The starting design was an 83-residue helical minibinder directed at lipoprotein YvcA from Oceanobacillus. Its second helix lay across the target's strands, with its third helix alongside. All structures and binding effects described here were computed, and none is an experimental observation.

Target sequence: MRIQEENRKPSEMKLDELPEAPAFKDNFTRGFLQSAEPIREGYYPFLSESESFTMDFPEEMKVEYRSHFASSDNERETIEIRNVEKNRNVHVHFFMQYYRSMGTAEDSMRMMSASADKDLNFKKIETTYENQYLDVAEFQYDENNHTILAIVWNEAGQQIQISLMARCLDSEEMDRCEPLTKEDREKTMEQFKSIELILPEND

Starting sequence: MTREERQEERKERILKKIKELLQELKKALKTGDKAVVDMYLSAFQQLYMRAKQLFRNGDDDDEDFEELEDMLEEVYDILRKFR

In silico complex, binder last:
């Protein structure tokens, strides 16, 4: 009996075999997607280049090649994910900074607050992953620029420091732009909760 | 002071802070202390993204935006050599 090919990765598939979504049309982004089968409607399994974390990846987003960095020792990875929703006049940046071994999450949150020039109170958000934590802070620099900062961390010292920045595009209808709706914020929290840190093997 | 002038001052302040962090990151890299390197890298990238939001969608004609991107590329080039 021959073994059938069952789990081809999107990077190994032809474009006409892939879902019609921006994430699959972008060559660089496809390299992070682990399946053309959705985890849930509109979301696909993402694995970082360093193989340090997974998440539910929205089909409408793309990873920015120019700002991506992964160290050869898998100690560091930076991922920028962008979405431009012209129908809503919104531009979203989702910036993730992975560190294999960082100090305390408390120190990191203090640093993130200082870098934002804000006195932030991060709130603990319940997740389904054991021994992993999520803390979030939200603020606005102005009415057109909304920011969510987050940190995903564990006791092993792994951290992902997250900046999500949403702003209004240049539009003649600026008074109708809401950079982050209640629905957007709920989707964002579900995406943050989907992040799973992968414990390193064989140190 | 006009709104444009106020926004330009904000950009200049953040770019100055980013340049200072770049110098501190370079110093940390010479010591080889990974914890200190990661601390400054985190701060640099946080300010990079904050600065990036001050530039609209157009990055093509702004010399300050090009300088910002050049600094990121420099950081990545240095990190590729760091063990």

Binder Asp38 formed a salt bridge with target Arg76, Gln45 and Gln46 hydrogen-bonded to target Gln97, and Met49 rested against target Phe95 and Met165. Below, changed residues belong to the binder and their partners to the target.

Round 1 introduced Arg50Glu + Leu72Tyr + Phe82Tyr. Arg50 had hydrogen-bonded to the target's Ser115 backbone and leaned on Tyr141, Leu72 had touched Ser67, and Phe82 had touched Arg76. The set was predicted to be harmless, and the parent sequence was retained. Both tyrosines only grazed the target, while Glu50 hydrogen-bonded to Tyr141, perhaps replacing the lost backbone bond.

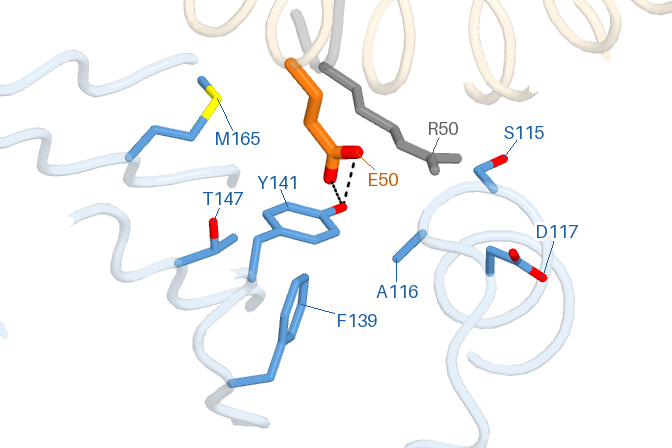
Arg50Glu near target Ser115 and Tyr141, with the old side chain gray, the new one orange and target residues blue. Only one of the repeated predictions is pictured each time, with dashes for its possible hydrogen bonds; the text follows the consensus of the predictions, so the two can differ.

Round 2 combined Lys34Gly + Gln46Gly + Phe82Arg, replacing residues that had engaged target Asp73, Gln97 and Ser115, and Arg76, respectively. Predicted binding was far worse. None of the replacements held a firm contact. Besides removing a salt bridge and a hydrogen bond, the glycines may have destabilized the second helix.

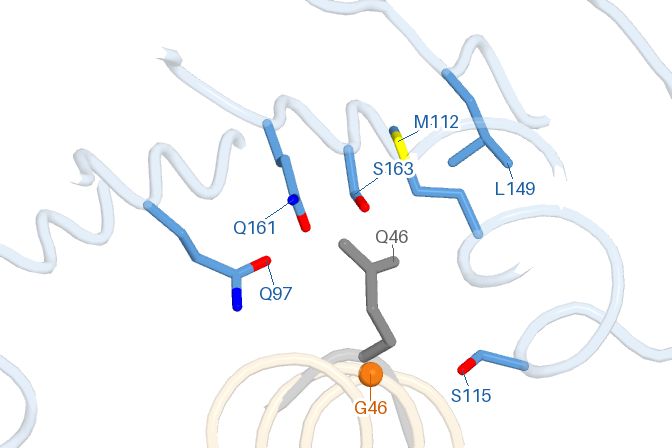
Gln46Gly beside target Gln97, Met112 and Ser115.

In round 3, Ile18Ala + Arg56Glu + Tyr76Phe altered a residue with no lasting target contact, one that brushed Arg167, and one hydrogen-bonded to the Ser67 backbone. The changes were predicted to be neutral and were not kept. Glu56 formed salt bridges with target Arg82 and Arg167, to no net benefit. Phe76 still lay against Ser67 and Phe69, suggesting that the ring mattered more than its hydroxyl.

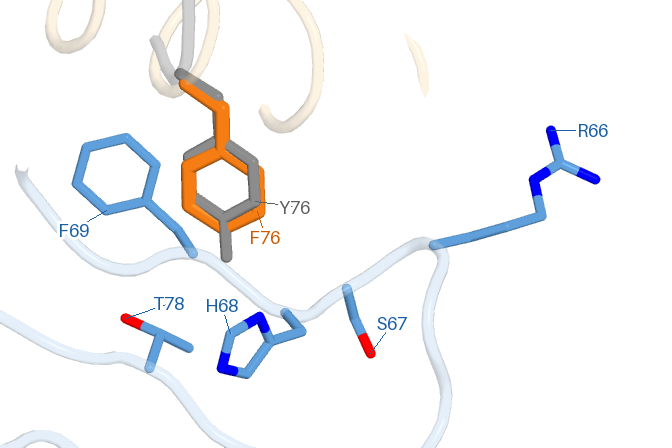
Tyr76Phe with target Ser67, His68, Phe69 and Thr78.

Round 4 tested Arg50Met + Asn57Phe + Phe82Gln. Arg50 had met target Ser115 and Tyr141, Asn57 had skimmed His91 and Arg167, and Phe82 had met Arg76. This variant was predicted to bind worse. Phe57 and Gln82 found no stable partner. Met50 touched Tyr141 and Met165, but nonpolar contact may have been a poor substitute for a hydrogen bond.

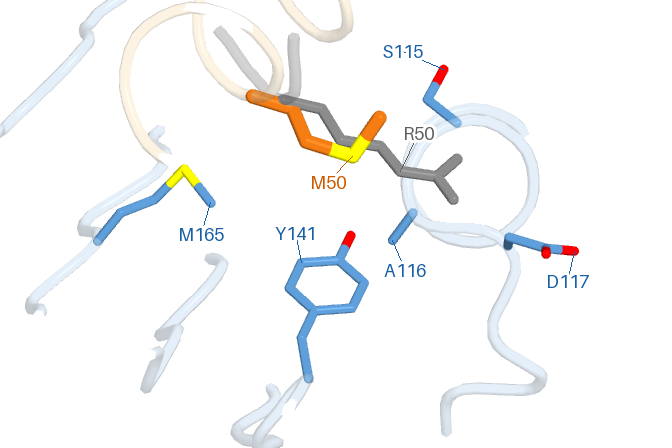
Arg50Met among target Ser115, Tyr141 and Met165.

Round 5 brought Gln53Gly + Leu54Met + Glu73Asp. Of the old residues, only Gln53 had a steady partner, target Met165. The combination was predicted to be helpful and became the parent sequence. Asp73 gained a salt bridge with target Arg66, Gly53 made only glancing contacts, and Met54 made no lasting ones. The charge pair or reduced crowding at position 53 could have been responsible.

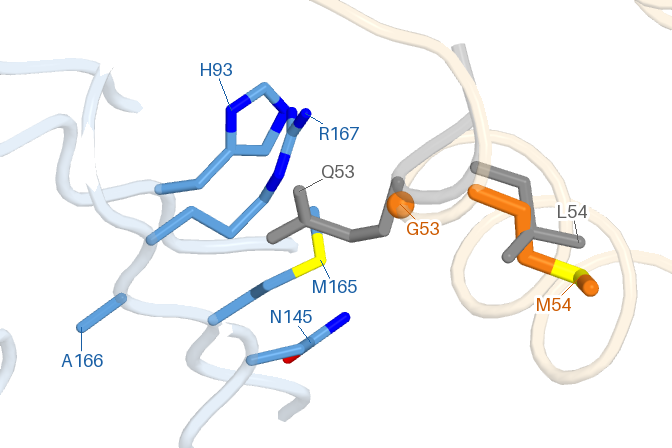
Gln53Gly and Leu54Met near target Asn145, Met165 and Arg167.

Leu47Gln + Met49Phe + Phe55Trp followed in round 6. Leu47 had touched target Ser115, Met49 had sat among His93, Phe95, Ser163 and Met165, and the Phe55 backbone had bonded to Arg167. Predicted binding was essentially unchanged, so the parent sequence stood. Gln47 hydrogen-bonded to the Ser115 backbone and Trp55 lost contact. Phe49 occupied the same largely nonpolar patch, which apparently accepted a ring.

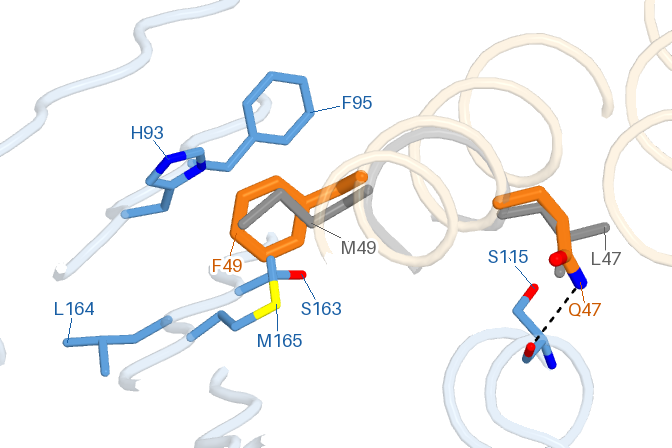
Met49Phe and Leu47Gln with target Phe95, Ser115 and Met165.

Round 7 made Val37Thr + Gln46Phe + Gly53Ala. Gln46 had hydrogen-bonded to target Gln97 and Ser163, while Val37 and Gly53 had only brushed the surface. The set was predicted to be harmless but was not adopted. Thr37 stayed peripheral and Ala53 reached Met165 and Arg167. Phe46 nestled against Ser115, Ala116 and Leu149, possibly trading hydrogen bonds for nonpolar burial.

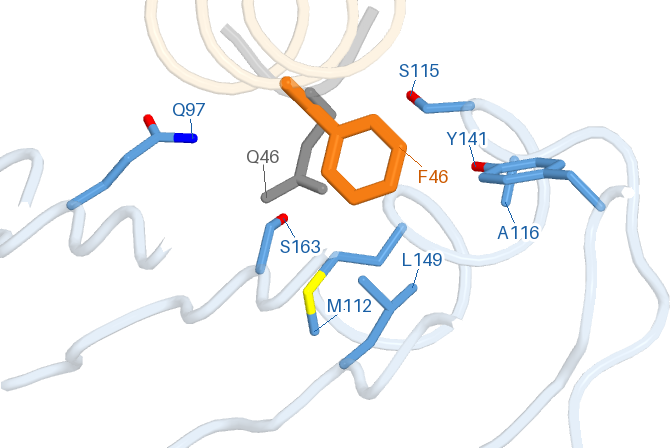
Gln46Phe near target Ser115, Ala116 and Leu149.

Round 8 examined Gln45His + Arg56Leu + Arg83Glu. Gln45 had hydrogen-bonded to target Thr78, Gln97 and Tyr99, Arg56 had grazed Arg167 and Asp170, and Arg83 had lacked a partner. The variant was predicted to bind better and became the parent sequence. His45 lay against Phe95 and kept the Gln97 bond, Leu56 settled on His93 and Arg167, and Glu83 hydrogen-bonded to Ser72. Binder Asn57 also engaged target Asn144. Firmer contacts at the edges plausibly contributed, though no change was tested alone.

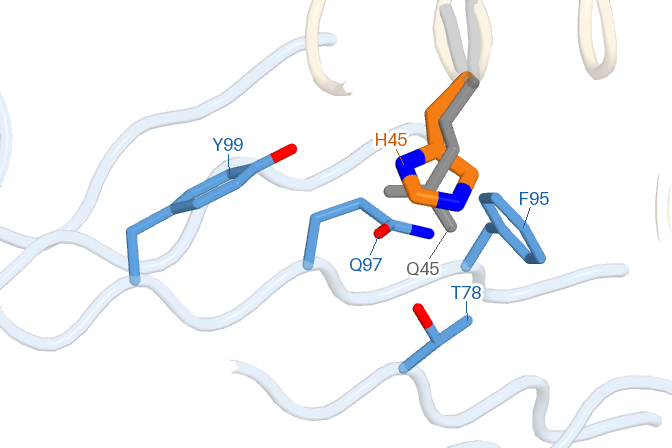
Gln45His with target Thr78, Phe95, Gln97 and Tyr99.

In round 9 the changes were Arg3Lys + Gly58Asp + Tyr76Phe. Arg3 had skimmed target Glu143, Gly58 had been free of contacts, and Tyr76 had touched Phe69 and bonded to Thr78. They were predicted to make little difference and were set aside. Lys3 and Asp58 had no steady partners, while Phe76 covered Ser67, His68, Phe69 and Thr78. Its hydroxyl again seemed dispensable.

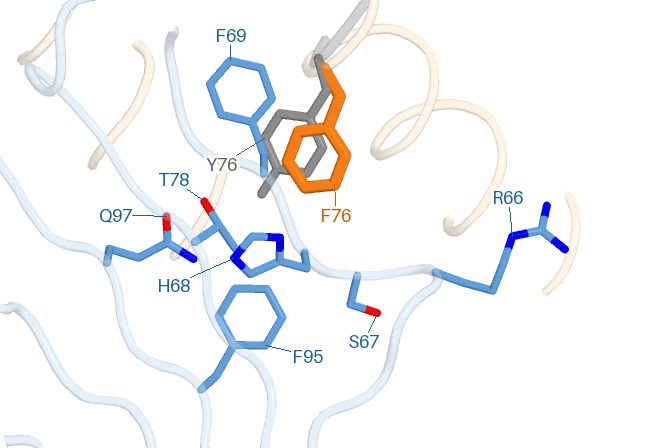
Tyr76Phe beside target Ser67, Phe69 and Thr78.

Round 10 applied Ala43Phe + Glu69Arg + Asp70Leu. Ala43 had brushed target Met111 and Ser115, and both acids had engaged Arg66. The predicted effect was neutral, leaving the parent sequence in place. Leu70 lost its salt bridge and Arg69 brought a like charge near Arg66, but Phe43 gained contact with Met111, which may have compensated.

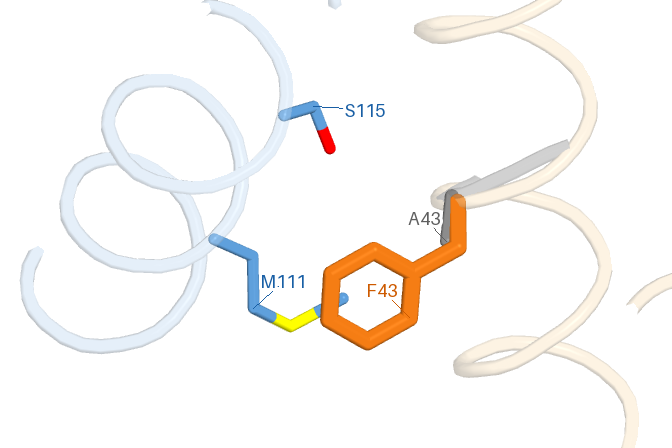
Ala43Phe next to target Met111 and Ser115.

Round 11 comprised Tyr48Trp + Leu79Asp + Glu83Asn, at residues that had touched target Phe95, Phe69, and Ser71 and Ser72, respectively. These changes were predicted to be harmful. Trp48 still met Phe95, and Asn83 retained only a backbone bond to Ser72. Asp79 paired with Arg76, but placing a charge against the Phe69 ring may have cost more than it gained.

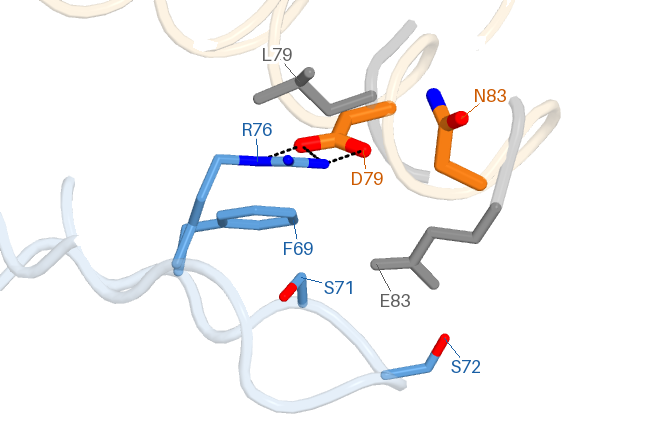
Glu83Asn and Leu79Asp near target Phe69, Ser72 and Arg76.

Round 12 tried Asp38Trp + His45Glu + Gly53Thr. Asp38 had paired with target Arg76 and touched Tyr99 and Met102, His45 had met Phe95 and Gln97, and Gly53 had skimmed Asn145 and Met165. The design was predicted to bind much worse. Trp38 touched only Arg76, Glu45 took over the salt bridge, and Thr53 contacted Met165 and Arg167. Binder Ser42 lost its backbone bond to target Tyr99. Bulk at either end may have shifted the helix, and a partly buried charge at position 45 could have added to the cost.

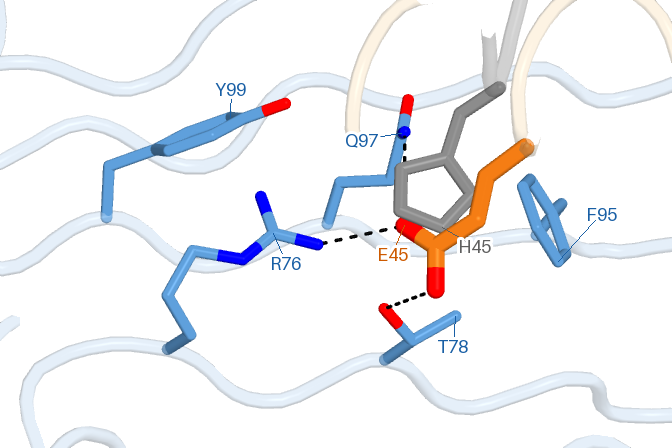
His45Glu among target Arg76, Thr78, Phe95 and Gln97.

Met39Leu + Glu69Tyr + Tyr76Phe made up round 13. The old residues had contacted target Met111, Arg66, and Phe69 and Thr78, respectively. Binding was predicted to be worse. Those partners all remained, so the direct contacts offered little explanation, although binder Met49 lost target Met165. Because Tyr76Phe had been tolerated earlier, the other changes were likelier causes.

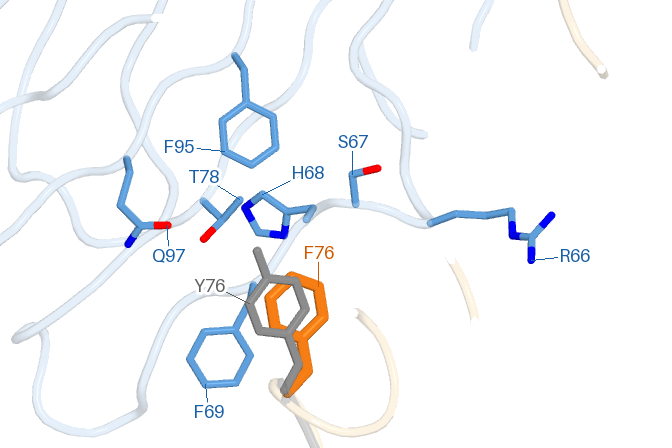
Tyr76Phe alongside target His68, Phe69 and Thr78.

Round 14 introduced Met39Trp + Leu41Tyr + Arg50Met, where the parent sequence had touched target Met111, Tyr99, and Ser115 and Tyr141, respectively. The set was predicted to be harmful, even though Trp39 additionally reached Asp107 and Tyr41 hydrogen-bonded to Thr78 and Gln97. Met50 again lacked a hydrogen bond, and the larger rings may have displaced their neighbors, since binder His45 lost target Phe95.

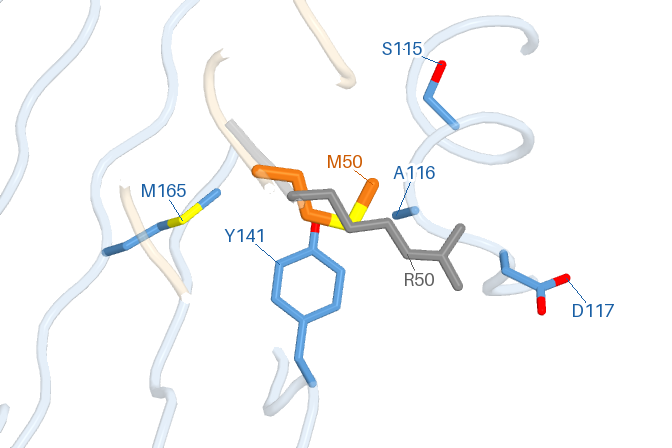
Arg50Met near target Ser115, Tyr141 and Met165.

Round 15 combined Leu41Phe + Gln46Asn + Arg50Glu. Leu41 had touched target Tyr99, Gln46 had met Met112, Ser115 and Ser163, and Arg50 had engaged Ser115 and Tyr141. Worse binding was predicted. Phe41 added Thr78 and Glu50 bonded to Tyr141, while the shorter Asn46 bonded to Gln97 but lost Met112 and Ser163. Binder His45 and Tyr48 both left target Phe95. As Arg50Glu had been tolerated in round 1, the other changes seemed more likely responsible.

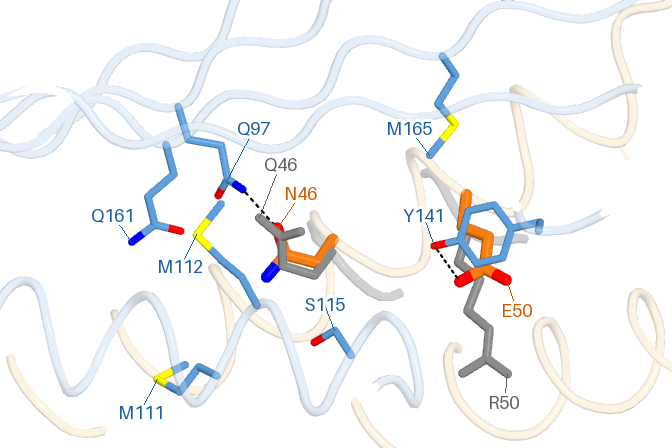
Gln46Asn and Arg50Glu with target Gln97, Ser115 and Tyr141.

The best design came from round 8 and carried Gln45His + Gln53Gly + Leu54Met + Arg56Leu + Glu73Asp + Arg83Glu. It was predicted to bind better than the starting design, with a confidently modelled interface.

Final sequence: MTREERQEERKERILKKIKELLQELKKALKTGDKAVVDMYLSAFHQLYMRAKGMFLNGDDDDEDFEELEDMLDEVYDILRKFE

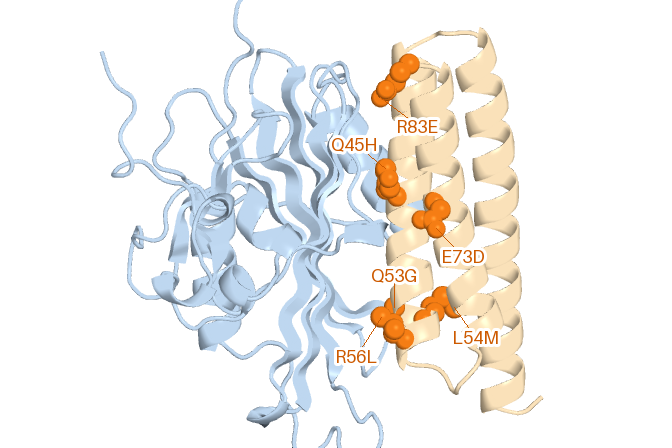
The final complex, with the target pale blue, the binder pale orange and side chains differing from the start as orange spheres.

Although changes always came in groups, the predictions favored a binder whose second helix covered target Phe95 and Met165 with His45, Tyr48 and Met or Phe at 49. Around this center they favored Asp38 against target Arg76, Gln or Phe at 46, a hydrogen-bonding residue at 50, Gly or Ala at 53, and Leu56 against target His93 and Arg167. Further along the binder, they favored Asp73 near target Arg66, an aromatic residue at 76 and Leu79 against target Phe69, and Glu83 at target Ser72. Choices to avoid, each seen only in variants predicted to bind worse, included aromatic residues at 38, 39 or 41, acids at 45 or 79, shorter side chains at 46, Met50 and Thr53.